# Mutational notes on a minibinder for a putative bacterial restriction endonuclease domain

The target is a putative restriction endonuclease domain-containing protein from Bacteria, and the sequence used here may be a single domain of it. No binding measurement stands behind anything below: the structures and the effects of every mutation are computed.

Target sequence: MNQPAIQDATYEDLLQVPDHLVAEIIHGQLVTHPRPAPRHAHARSSLGDELVSPFDKGRGGPGGWWILDEPELHLGAGVLLPDLAGWCRERLPRLPETAWFELAPDWVCEVRSASTARVDRMEKLPIYAAAGVRHAWLIDPDLRTLEAFENHDGRWLLWAAQENDNPVQLPPFDAISFPLDALWAD

The binder is an 87-residue minibinder. The mutations are described one mutant at a time, each compared with the working design, meaning the best design so far.

Starting binder sequence: MLKLIIETKATVKDKDGEIKKVTVVYDSETDEWTIIDNDSGISEKDAEYLAKQSLSRKGFNMFKIDEDDFSDDYEILKDEIFLEIVN

Predicted starting complex, target first:
């Protein structure tokens, strides 16, 4: 019998997606998009450069974090790949042996692309909030903005909006300051 | 079926120097702005303008705001914006 409505996607469905696409499962739907544009990739790498040394390695900062590029998260039935995510090592003393995480991160960061901007804000933020992620950063390399949110009982408080070259010293990484224009390619 | 709820809490000063507070909620499903806490009788039109002005101040560009919509009667002293996504 033909089923005109899309059935809930499974992880097996995600594993069948061609390697040149990025795939997620959001509210039961398989969502695919191309690999990110260079501006997106550069912003993500540049943010990692600012955060990994002080927070993951404890060099020039307090340490105490795992900070990972594109970790695969299994949050409820969802399978999400934020651009960056972080866990306090007190909550996650050792990295899992699986290729994915079932423990929600303490911080996520999404770098906007045209194909994902609404999904990040309207669909992924709610999943992160329900999973207990405490902090979320949304970065737009075209608008040169960073929005930082804090989870208050499932609601996202807009903590700060920064633009262009504003200094960034924001939770949960407010032990350091870096200029926001470190993330922009031009 | 997800809807976005945006709650804006604003503390403002009127022309007389009086401090006033208003809480305005936007519901993306109905596209309606509702006052839920207004201790000084700010008009519905002004409350909606203050909420949109607060969003614009924070760089939150979801809503189109033109100059005719900005309230001249109040100065925003403090604001908080909460996003809640409801299933």
């Amino acid at each position: 019998m033909n089923q005109p409505a899309i059935q809930d996607a499974t992880y097996e469905d995600l594993l069948q997606v061609p390697d040149h696409l990025v795939a997620e499962i959001i509210h039961g739907q398989l969502v695919t998009h191309p690999r990110p544009a260079p501006r997106h990739a550069h912003a993500r790498s540049s943010l990692g450069d600012e955060l990994v040394s002080p927070f993951d390695k404890g060099r020039g900062g307090p340490g105490g974090w795992w900070i990972l590029d594109e970790p695969e998260l299994h949050l409820g039935a969802g399978v999400l790949l934020p651009d960056l995510a972080g866990w306090c090592r007190e909550r996650l003393p050792r990295l899992p042996e699986t290729a994915w995480f079932e423990l929600a991160p303490d911080w996520v960061c999404e770098v906007r692309s045209a194909s994902t901007a609404r999904v990040d804000r309207m669909e992924k933020l709610p999943i992160y909030a329900a999973a207990g992620v405490r902090h979320a950063w949304l970065i737009d390399p075209d608008l040169r903005t960073l929005e930082a949110f804090e989870n208050h009982d499932g609601r996202w408080l807009l903590w700060a909006a920064q633009e262009n070259d504003n200094p960034v010293q924001l939770p949960p990484f407010d032990a350091i300051s870096f200029p926001l224009d470190a993330l922009w390619a031009d | 079926m997800l809807k976005l709820i945006i709650e804006t809490k604003a503390t403002v000063k009127d022309k007389d120097g009086e401090i006033k507070k208003v809480t305005v909620v936007y519901d993306s499903e109905t596209d309606e702005w509702t006052i839920i806490d207004n201790d000084s009788g700010i008009s519905e039109k002004d409350a909606e303008y203050l909420a949109k002005q607060s969003l614009s101040r924070k760089g939150f560009n979801m809503f189109k705001i033109d100059e005719d919509d900005f309230s001249d009667d109040y100065e925003i002293l403090k604001d908080e914006i909460f996003l809640e996504i409801v299933n």

The target site has two parts. One is a helical patch containing M122, E123, L125 and P126. The other is a strand surface that includes E147, F149, H152 and the run from R155 to A161, with E163 just beyond. Greasy side chains such as F149, L157 and L158 therefore sit among charged ones such as E147 and R155.

In the starting model, the binder's last strand, strand 4, lies alongside the target's W156–L158 segment. Binder residues I81 and L83 form backbone-to-backbone hydrogen bonds with L158 and W156. Around this pairing, binder F82 and L83 cover target side chains, binder E7 forms a salt bridge with target R155, and binder L2 and L4 reach the helical patch. The loop after the binder's helix 1 brings F60 against target R121, F149 and L158.

## 1. F82->L and L83->W

This mutant changes two neighbors in strand 4. In the working design, binder F82 rests against target H152, R155 and L157. Binder L83 covers target F149, and its backbone hydrogen-bonds with that of W156.

The double mutation in the binder, when compared with the working design, is predicted to produce much looser binding. It is not kept.

The model gives no reliable placement for the mutant, so no new contacts can be described for L82 or W83. Leucine is smaller than phenylalanine and tryptophan is bulkier than leucine, so the fit may suffer at either position. Because the two mutations come together, neither can be blamed on its own.

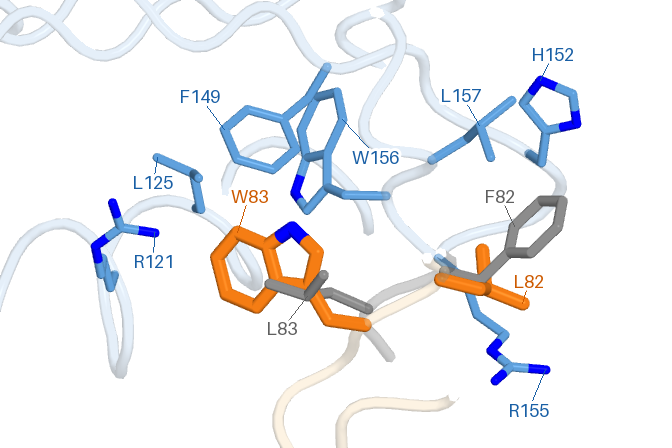
Close-up of F82->L and L83->W, with the old side chains in gray, the new ones in orange and target residues R121, L125, F149, H152, R155, W156 and L157 in blue. Here and below, any dashes link polar atoms that lie close in one sampled model; the text follows the consensus of the predictions, so the two can differ.

## 2. E80->K

Residue 80 lies at the start of the binder's strand 4. There E80 only grazes target L157, and the mutation replaces its negative charge with a positive one.

Summary for E80->K: a neutral change, by prediction. The working design stays as it is.

K80 grazes L157 just as the glutamate does. Elsewhere, binder E84 loses its contact with target R155, with no visible cost in the prediction. The likely reason for the neutrality is that a side chain making so little contact has little influence, whichever charge it carries.

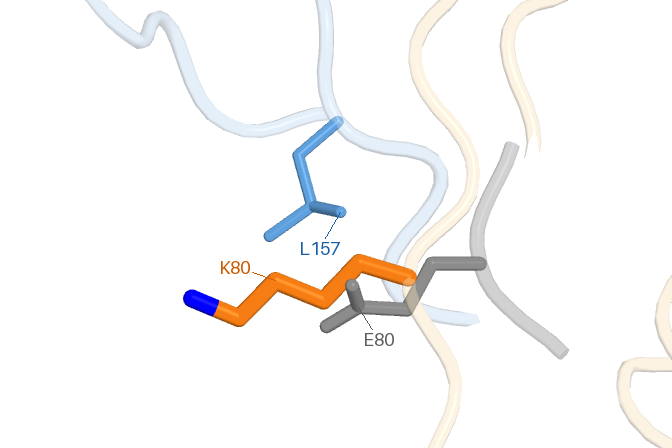
Close-up of E80->K beside target residue L157.

## 3. I81->Q

Binder I81 sits in strand 4, directly opposite target L158. Its backbone hydrogen-bonds with the backbone of L158, and its side chain lies against the same leucine. The mutation exchanges a greasy side chain for a polar one.

In the I81->Q variant, recognition of the target is predicted to be equal to that of the working design, and the mutation is not carried forward.

Q81 keeps the backbone hydrogen bond but loses the side-chain contact with L158. The binder also shifts in its predicted position. Binder K58 gains a side-chain hydrogen bond to the backbone of L158 and a backbone pairing with A161, F60 gains contact with E147, and E84 loses R155. The retained backbone bond and the new contacts may together offset the lost greasy one.

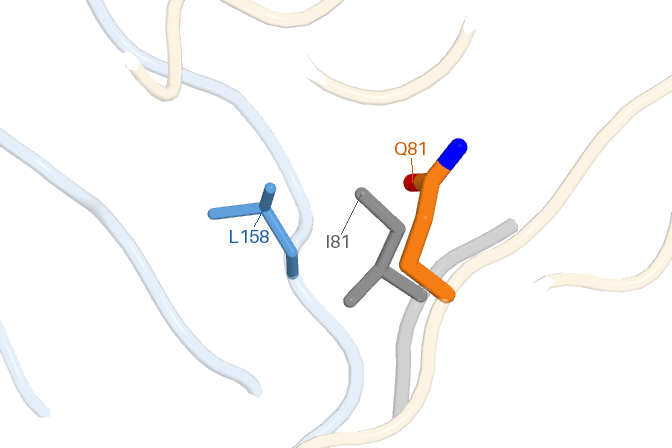
Close-up of I81->Q beside target residue L158.

## 4. M62->R

Residue 62 is in the loop that follows the binder's helix 1. M62 makes only slight contact with target R121. The mutation introduces a longer, positively charged side chain.

Applied to the working design, M62->R is predicted to favor binding. It is carried forward, so the working design now has R62.

R62 settles against target M122 in the helical patch. Other parts of the binder also gain contacts: K58 pairs through its backbone with A161, F60 meets E147, and E80 now lies against L157. A plausible reason is arginine's length, since its carbon chain can lie along a greasy methionine while its charged end stays in water.

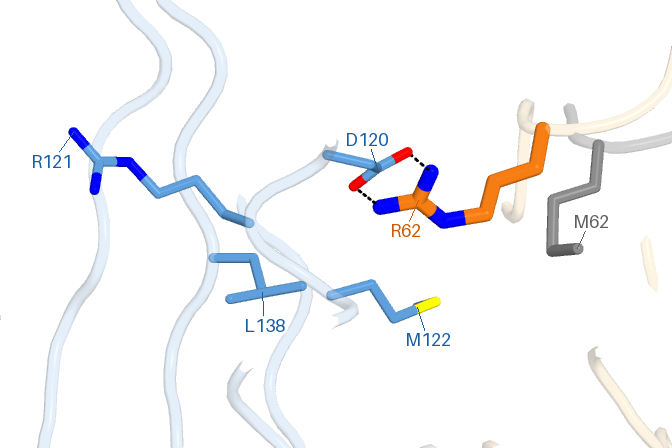
Close-up of M62->R near target residues D120, R121, M122 and L138.

## 5. R62->V

The same loop position is changed again, this time from the arginine that rests against target M122. Valine is short, greasy and uncharged.

R62->V in the binder, when compared with the working design, is predicted to produce looser binding. R62 is retained.

V62 no longer reaches M122 and merely brushes target R121. The short side chain probably cannot span the distance that arginine covers, leaving this edge of the interface thinly filled.

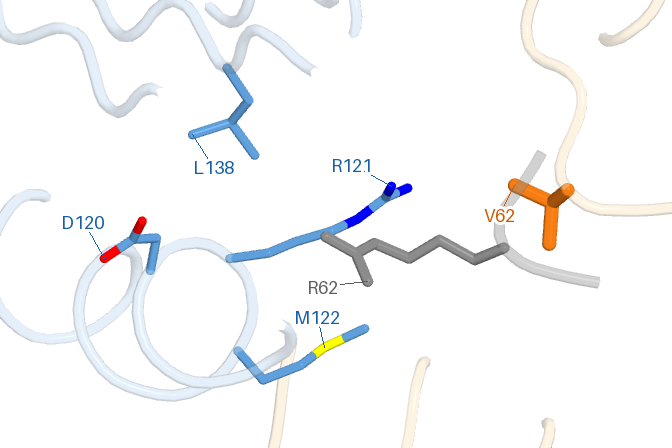
Close-up of R62->V near target residues D120, R121, M122 and L138.

## 6. I81->V

This mutant returns to the strand position opposite target L158, where I81 contributes both a backbone hydrogen bond and a greasy side-chain contact. Valine has a similar shape but is slightly smaller.

Summary for I81->V: a neutral change, as modelled. I81 stays in the working design.

V81 keeps both the backbone hydrogen bond and the contact with L158. The two side chains are both branched and greasy, so the small loss of bulk probably matters little.

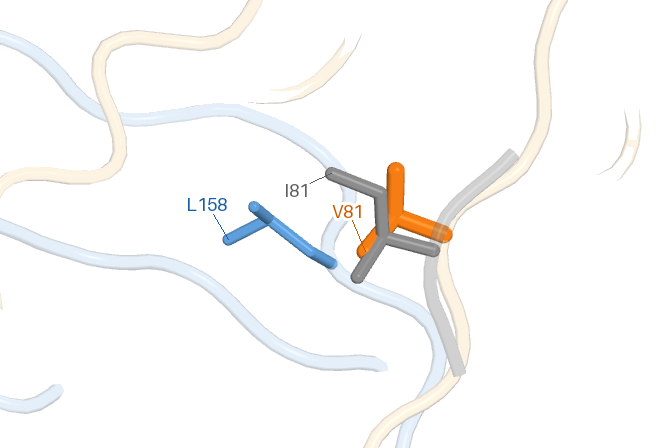
Close-up of I81->V beside target residue L158.

## 7. L4->M

Binder L4 lies in strand 1 and touches target M122 in the helical patch. Methionine is also greasy, but it is longer and more flexible than leucine.

In the L4->M variant, recognition of the target is predicted to be equal to that of the working design. The mutation is not adopted.

M4 has no lasting contact with the target, so the touch on M122 is lost without a predicted penalty. This suggests that the contact made by L4 contributes little by itself.

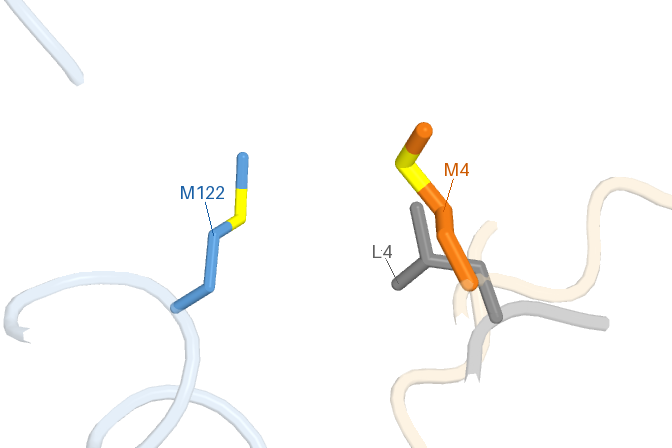
Close-up of L4->M beside target residue M122.

## 8. R62->Y

Loop residue R62, which lies against target M122, is replaced here by tyrosine. The change removes the positive charge and adds an aromatic ring.

Applied to the working design, R62->Y is predicted to disfavor binding, and R62 remains.

Y62 rests against target R121 instead of M122, and binder L4 also loses its contact with M122. Tyrosine is large, so lack of bulk is not the problem. A more likely reason is that its stiff ring cannot follow M122 as arginine's flexible chain does.

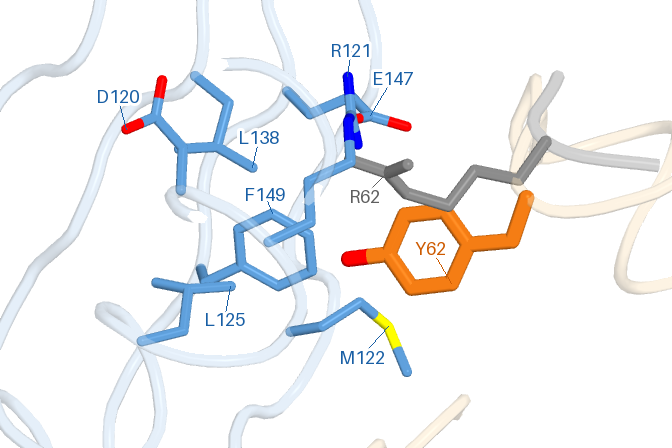
Close-up of R62->Y near target residues D120, R121, M122, L125, L138, E147 and F149.

## 9. F60->Y

Binder F60 is in the same loop, a little before R62. In the working design its ring lies against target E147 and L158. The mutation keeps the ring and adds a hydroxyl group.

F60->Y in the binder, when compared with the working design, is predicted to produce tighter binding. The working design now carries Y60 together with R62.

Y60 touches the same two residues, E147 and L158, so the contacts themselves do not explain the gain. One possibility is that the hydroxyl suits a spot that is partly greasy and partly polar, with a glutamate close by.

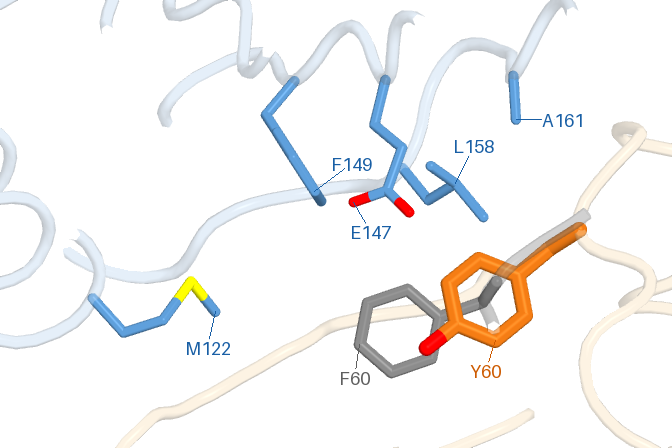
Close-up of F60->Y near target residues M122, E147, F149, L158 and A161.

## 10. Y60->N and R62->E

Two loop residues change together. Binder Y60 lies against target E147 and L158, while binder R62 sits close to target R118, which carries the same positive charge. Asparagine removes the aromatic ring at 60, and glutamate reverses the charge at 62.

Summary for Y60->N with R62->E: a setback, according to the prediction. Both original residues stay.

E62 forms a salt bridge with R118, which looks favorable in isolation. N60, however, only skims E147, L158 and A161. The loss of the ring may outweigh the new salt bridge, although the pair does not show how much each mutation contributes.

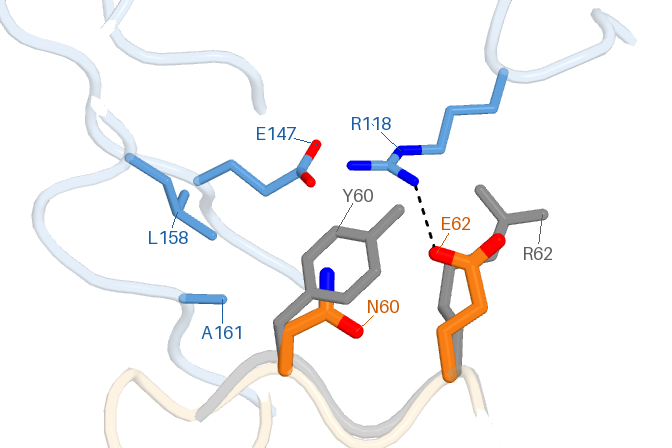
Close-up of Y60->N and R62->E near target residues R118, E147, L158 and A161.

## 11. L83->D

Binder L83 is in the middle of strand 4. Its side chain covers target F149, and its backbone hydrogen-bonds with that of W156. Aspartate is shorter and negatively charged.

In the L83->D variant, recognition of the target is predicted to be far poorer than in the working design. L83 is kept.

The model offers no dependable placement for this mutant, so the fate of the old contacts cannot be traced. A likely reason is that a charged group is costly to bury against the greasy ring of F149.

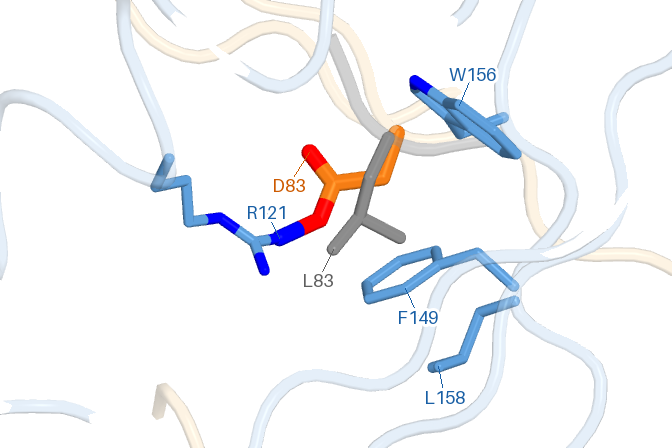
Close-up of L83->D near target residues R121, F149, W156 and L158.

## 12. F82->T

Here F82 changes alone. Its ring lies against target H152, R155 and L157, and threonine replaces it with a small, partly polar side chain.

Applied to the working design, F82->T is predicted to disfavor binding strongly. F82 remains in place.

T82 gains a hydrogen bond to R155 and touches W156 and L157, but it no longer reaches H152. Binder N61 gains a hydrogen bond to target E163, and binder K9 is no longer crowded against the like-charged R155. Despite these apparent benefits, the prediction is much worse, probably because threonine cannot replace the broad greasy surface of phenylalanine.

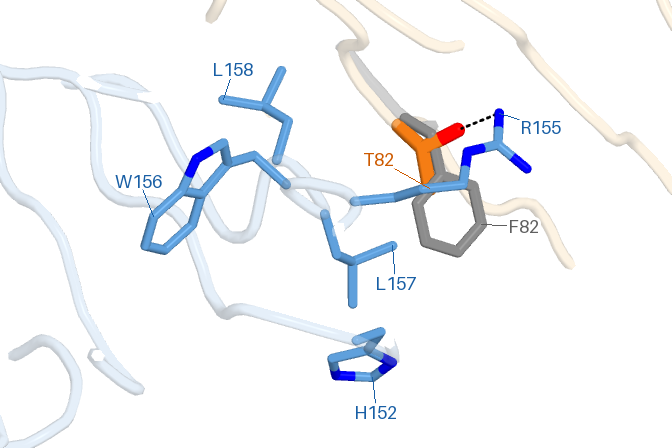
Close-up of F82->T near target residues H152, R155, W156, L157 and L158.

## 13. Y60->P and N61->T

This mutant alters two adjacent loop residues. Binder Y60 lies against target E147 and L158, and binder N61 just meets E163. Proline has no aromatic ring and restricts the backbone.

The Y60->P and N61->T pair in the binder, when compared with the working design, is predicted to produce much looser binding. Neither mutation is kept.

P60 only grazes E147. T61 moves against target L143 and makes a hydrogen bond to E147 through its own backbone. The binder's predicted position shifts, and K58 loses its backbone pairing with A161. Loss of the ring and a stiffer loop may both contribute, but the two mutations are not separated.

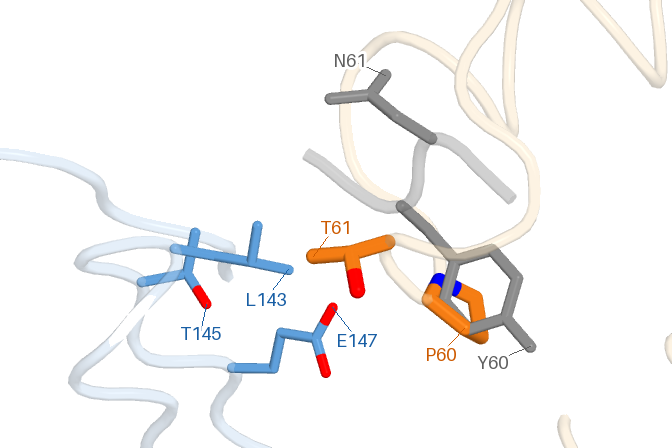
Close-up of Y60->P and N61->T near target residues L143, T145 and E147, with the old binder laid onto the new pose.

## 14. K9->Q and A47->G

The two mutations lie in different parts of the binder. K9, in strand 1, is close to target R155, and both are positively charged. A47, in helix 1, has no lasting contact with the target.

Summary for K9->Q with A47->G: an improvement, by prediction. Both mutations join Y60 and R62 in the working design.

Q9 lightly touches R155 without a matching charge, and G47 remains clear of the target. Binder N61 gains a hydrogen bond to E163, while F82 loses its contact with H152. Relief of the repulsion between K9 and R155 is a plausible reason, but the share owed to A47->G is unknown.

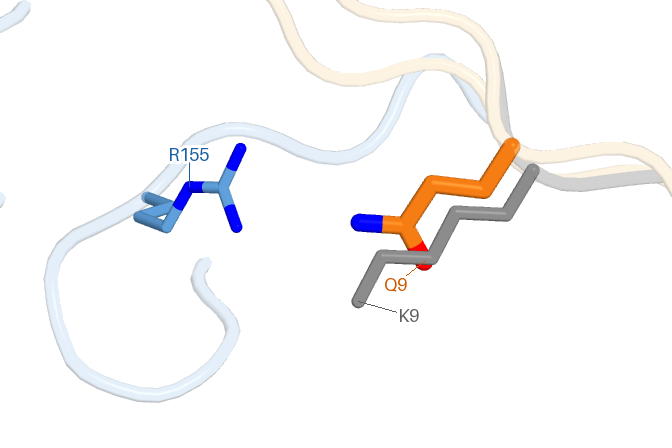
Close-up of K9->Q beside target residue R155.

## 15. L83->F

Position 83 in strand 4 changes once more. Binder L83 covers target F149 and pairs through its backbone with W156. Phenylalanine stays greasy but offers a larger, aromatic surface.

In the L83->F variant, recognition of the target is predicted to be improved over the working design, and F83 is adopted.

F83 keeps the backbone hydrogen bond with W156, still covers F149 and now also reaches L158. The wider ring probably covers more of this greasy surface than leucine does.

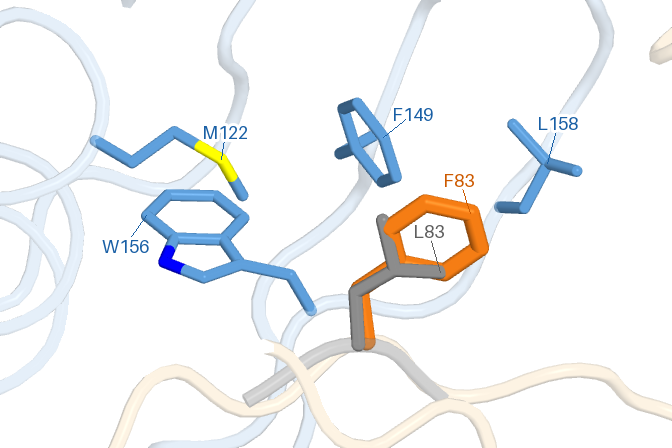
Close-up of L83->F near target residues M122, F149, W156 and L158.

## The resulting design

The overall best design is the one carrying K9->Q, A47->G, F60->Y, M62->R and L83->F. It is predicted to bind far better than the starting design, and its modelled interface is confident.

Final binder sequence: MLKLIIETQATVKDKDGEIKKVTVVYDSETDEWTIIDNDSGISEKDGEYLAKQSLSRKGYNRFKIDEDDFSDDYEILKDEIFFEIVN

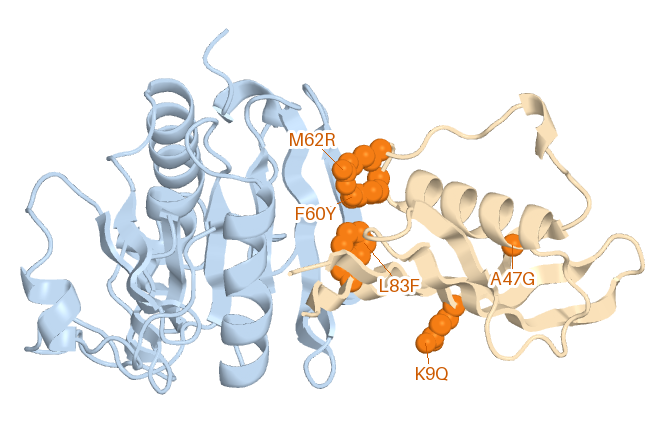
The whole final complex, with the target in pale blue, the binder in pale orange and the side chains that differ from the start as orange spheres.

## What this target wants from a binder

The predictions favor a binder strand paired with target W156–L158, with large greasy side chains at its center. Position 83 does best with phenylalanine over F149 and L158. Leucine is serviceable there, and aspartate should be avoided. Tryptophan remains unresolved, because it was tried only alongside F82->L. Position 82 calls for phenylalanine against R155 and L157, since threonine is much worse even with a hydrogen bond to R155. Position 81 is more forgiving: isoleucine, valine and glutamine are predicted to be equivalent, and all keep the backbone bond to L158.

In the loop, position 60 favors an aromatic side chain near E147 and L158, with tyrosine ahead of phenylalanine. Asparagine and proline there accompany losses, though each arrived with a second mutation. Position 62 favors arginine over methionine, valine and tyrosine. The reason is less certain, since R62 is not among the main contacts of the final model. Glutamate at 62 was tried only with Y60->N, so its own effect is unknown.

Near target R155, the modelled salt bridge from binder E7 suits the arginine's charge, while a positive residue at position 9 is probably best avoided. That second lesson is tentative, because K9->Q came with A47->G. Positions 4 and 80 tolerate the changes tried, so they offer less leverage. Contacts from K58, N61 and I85 complete the final interface, but their individual importance is unproven: K58 and I85 were never varied, and N61 changed only together with Y60.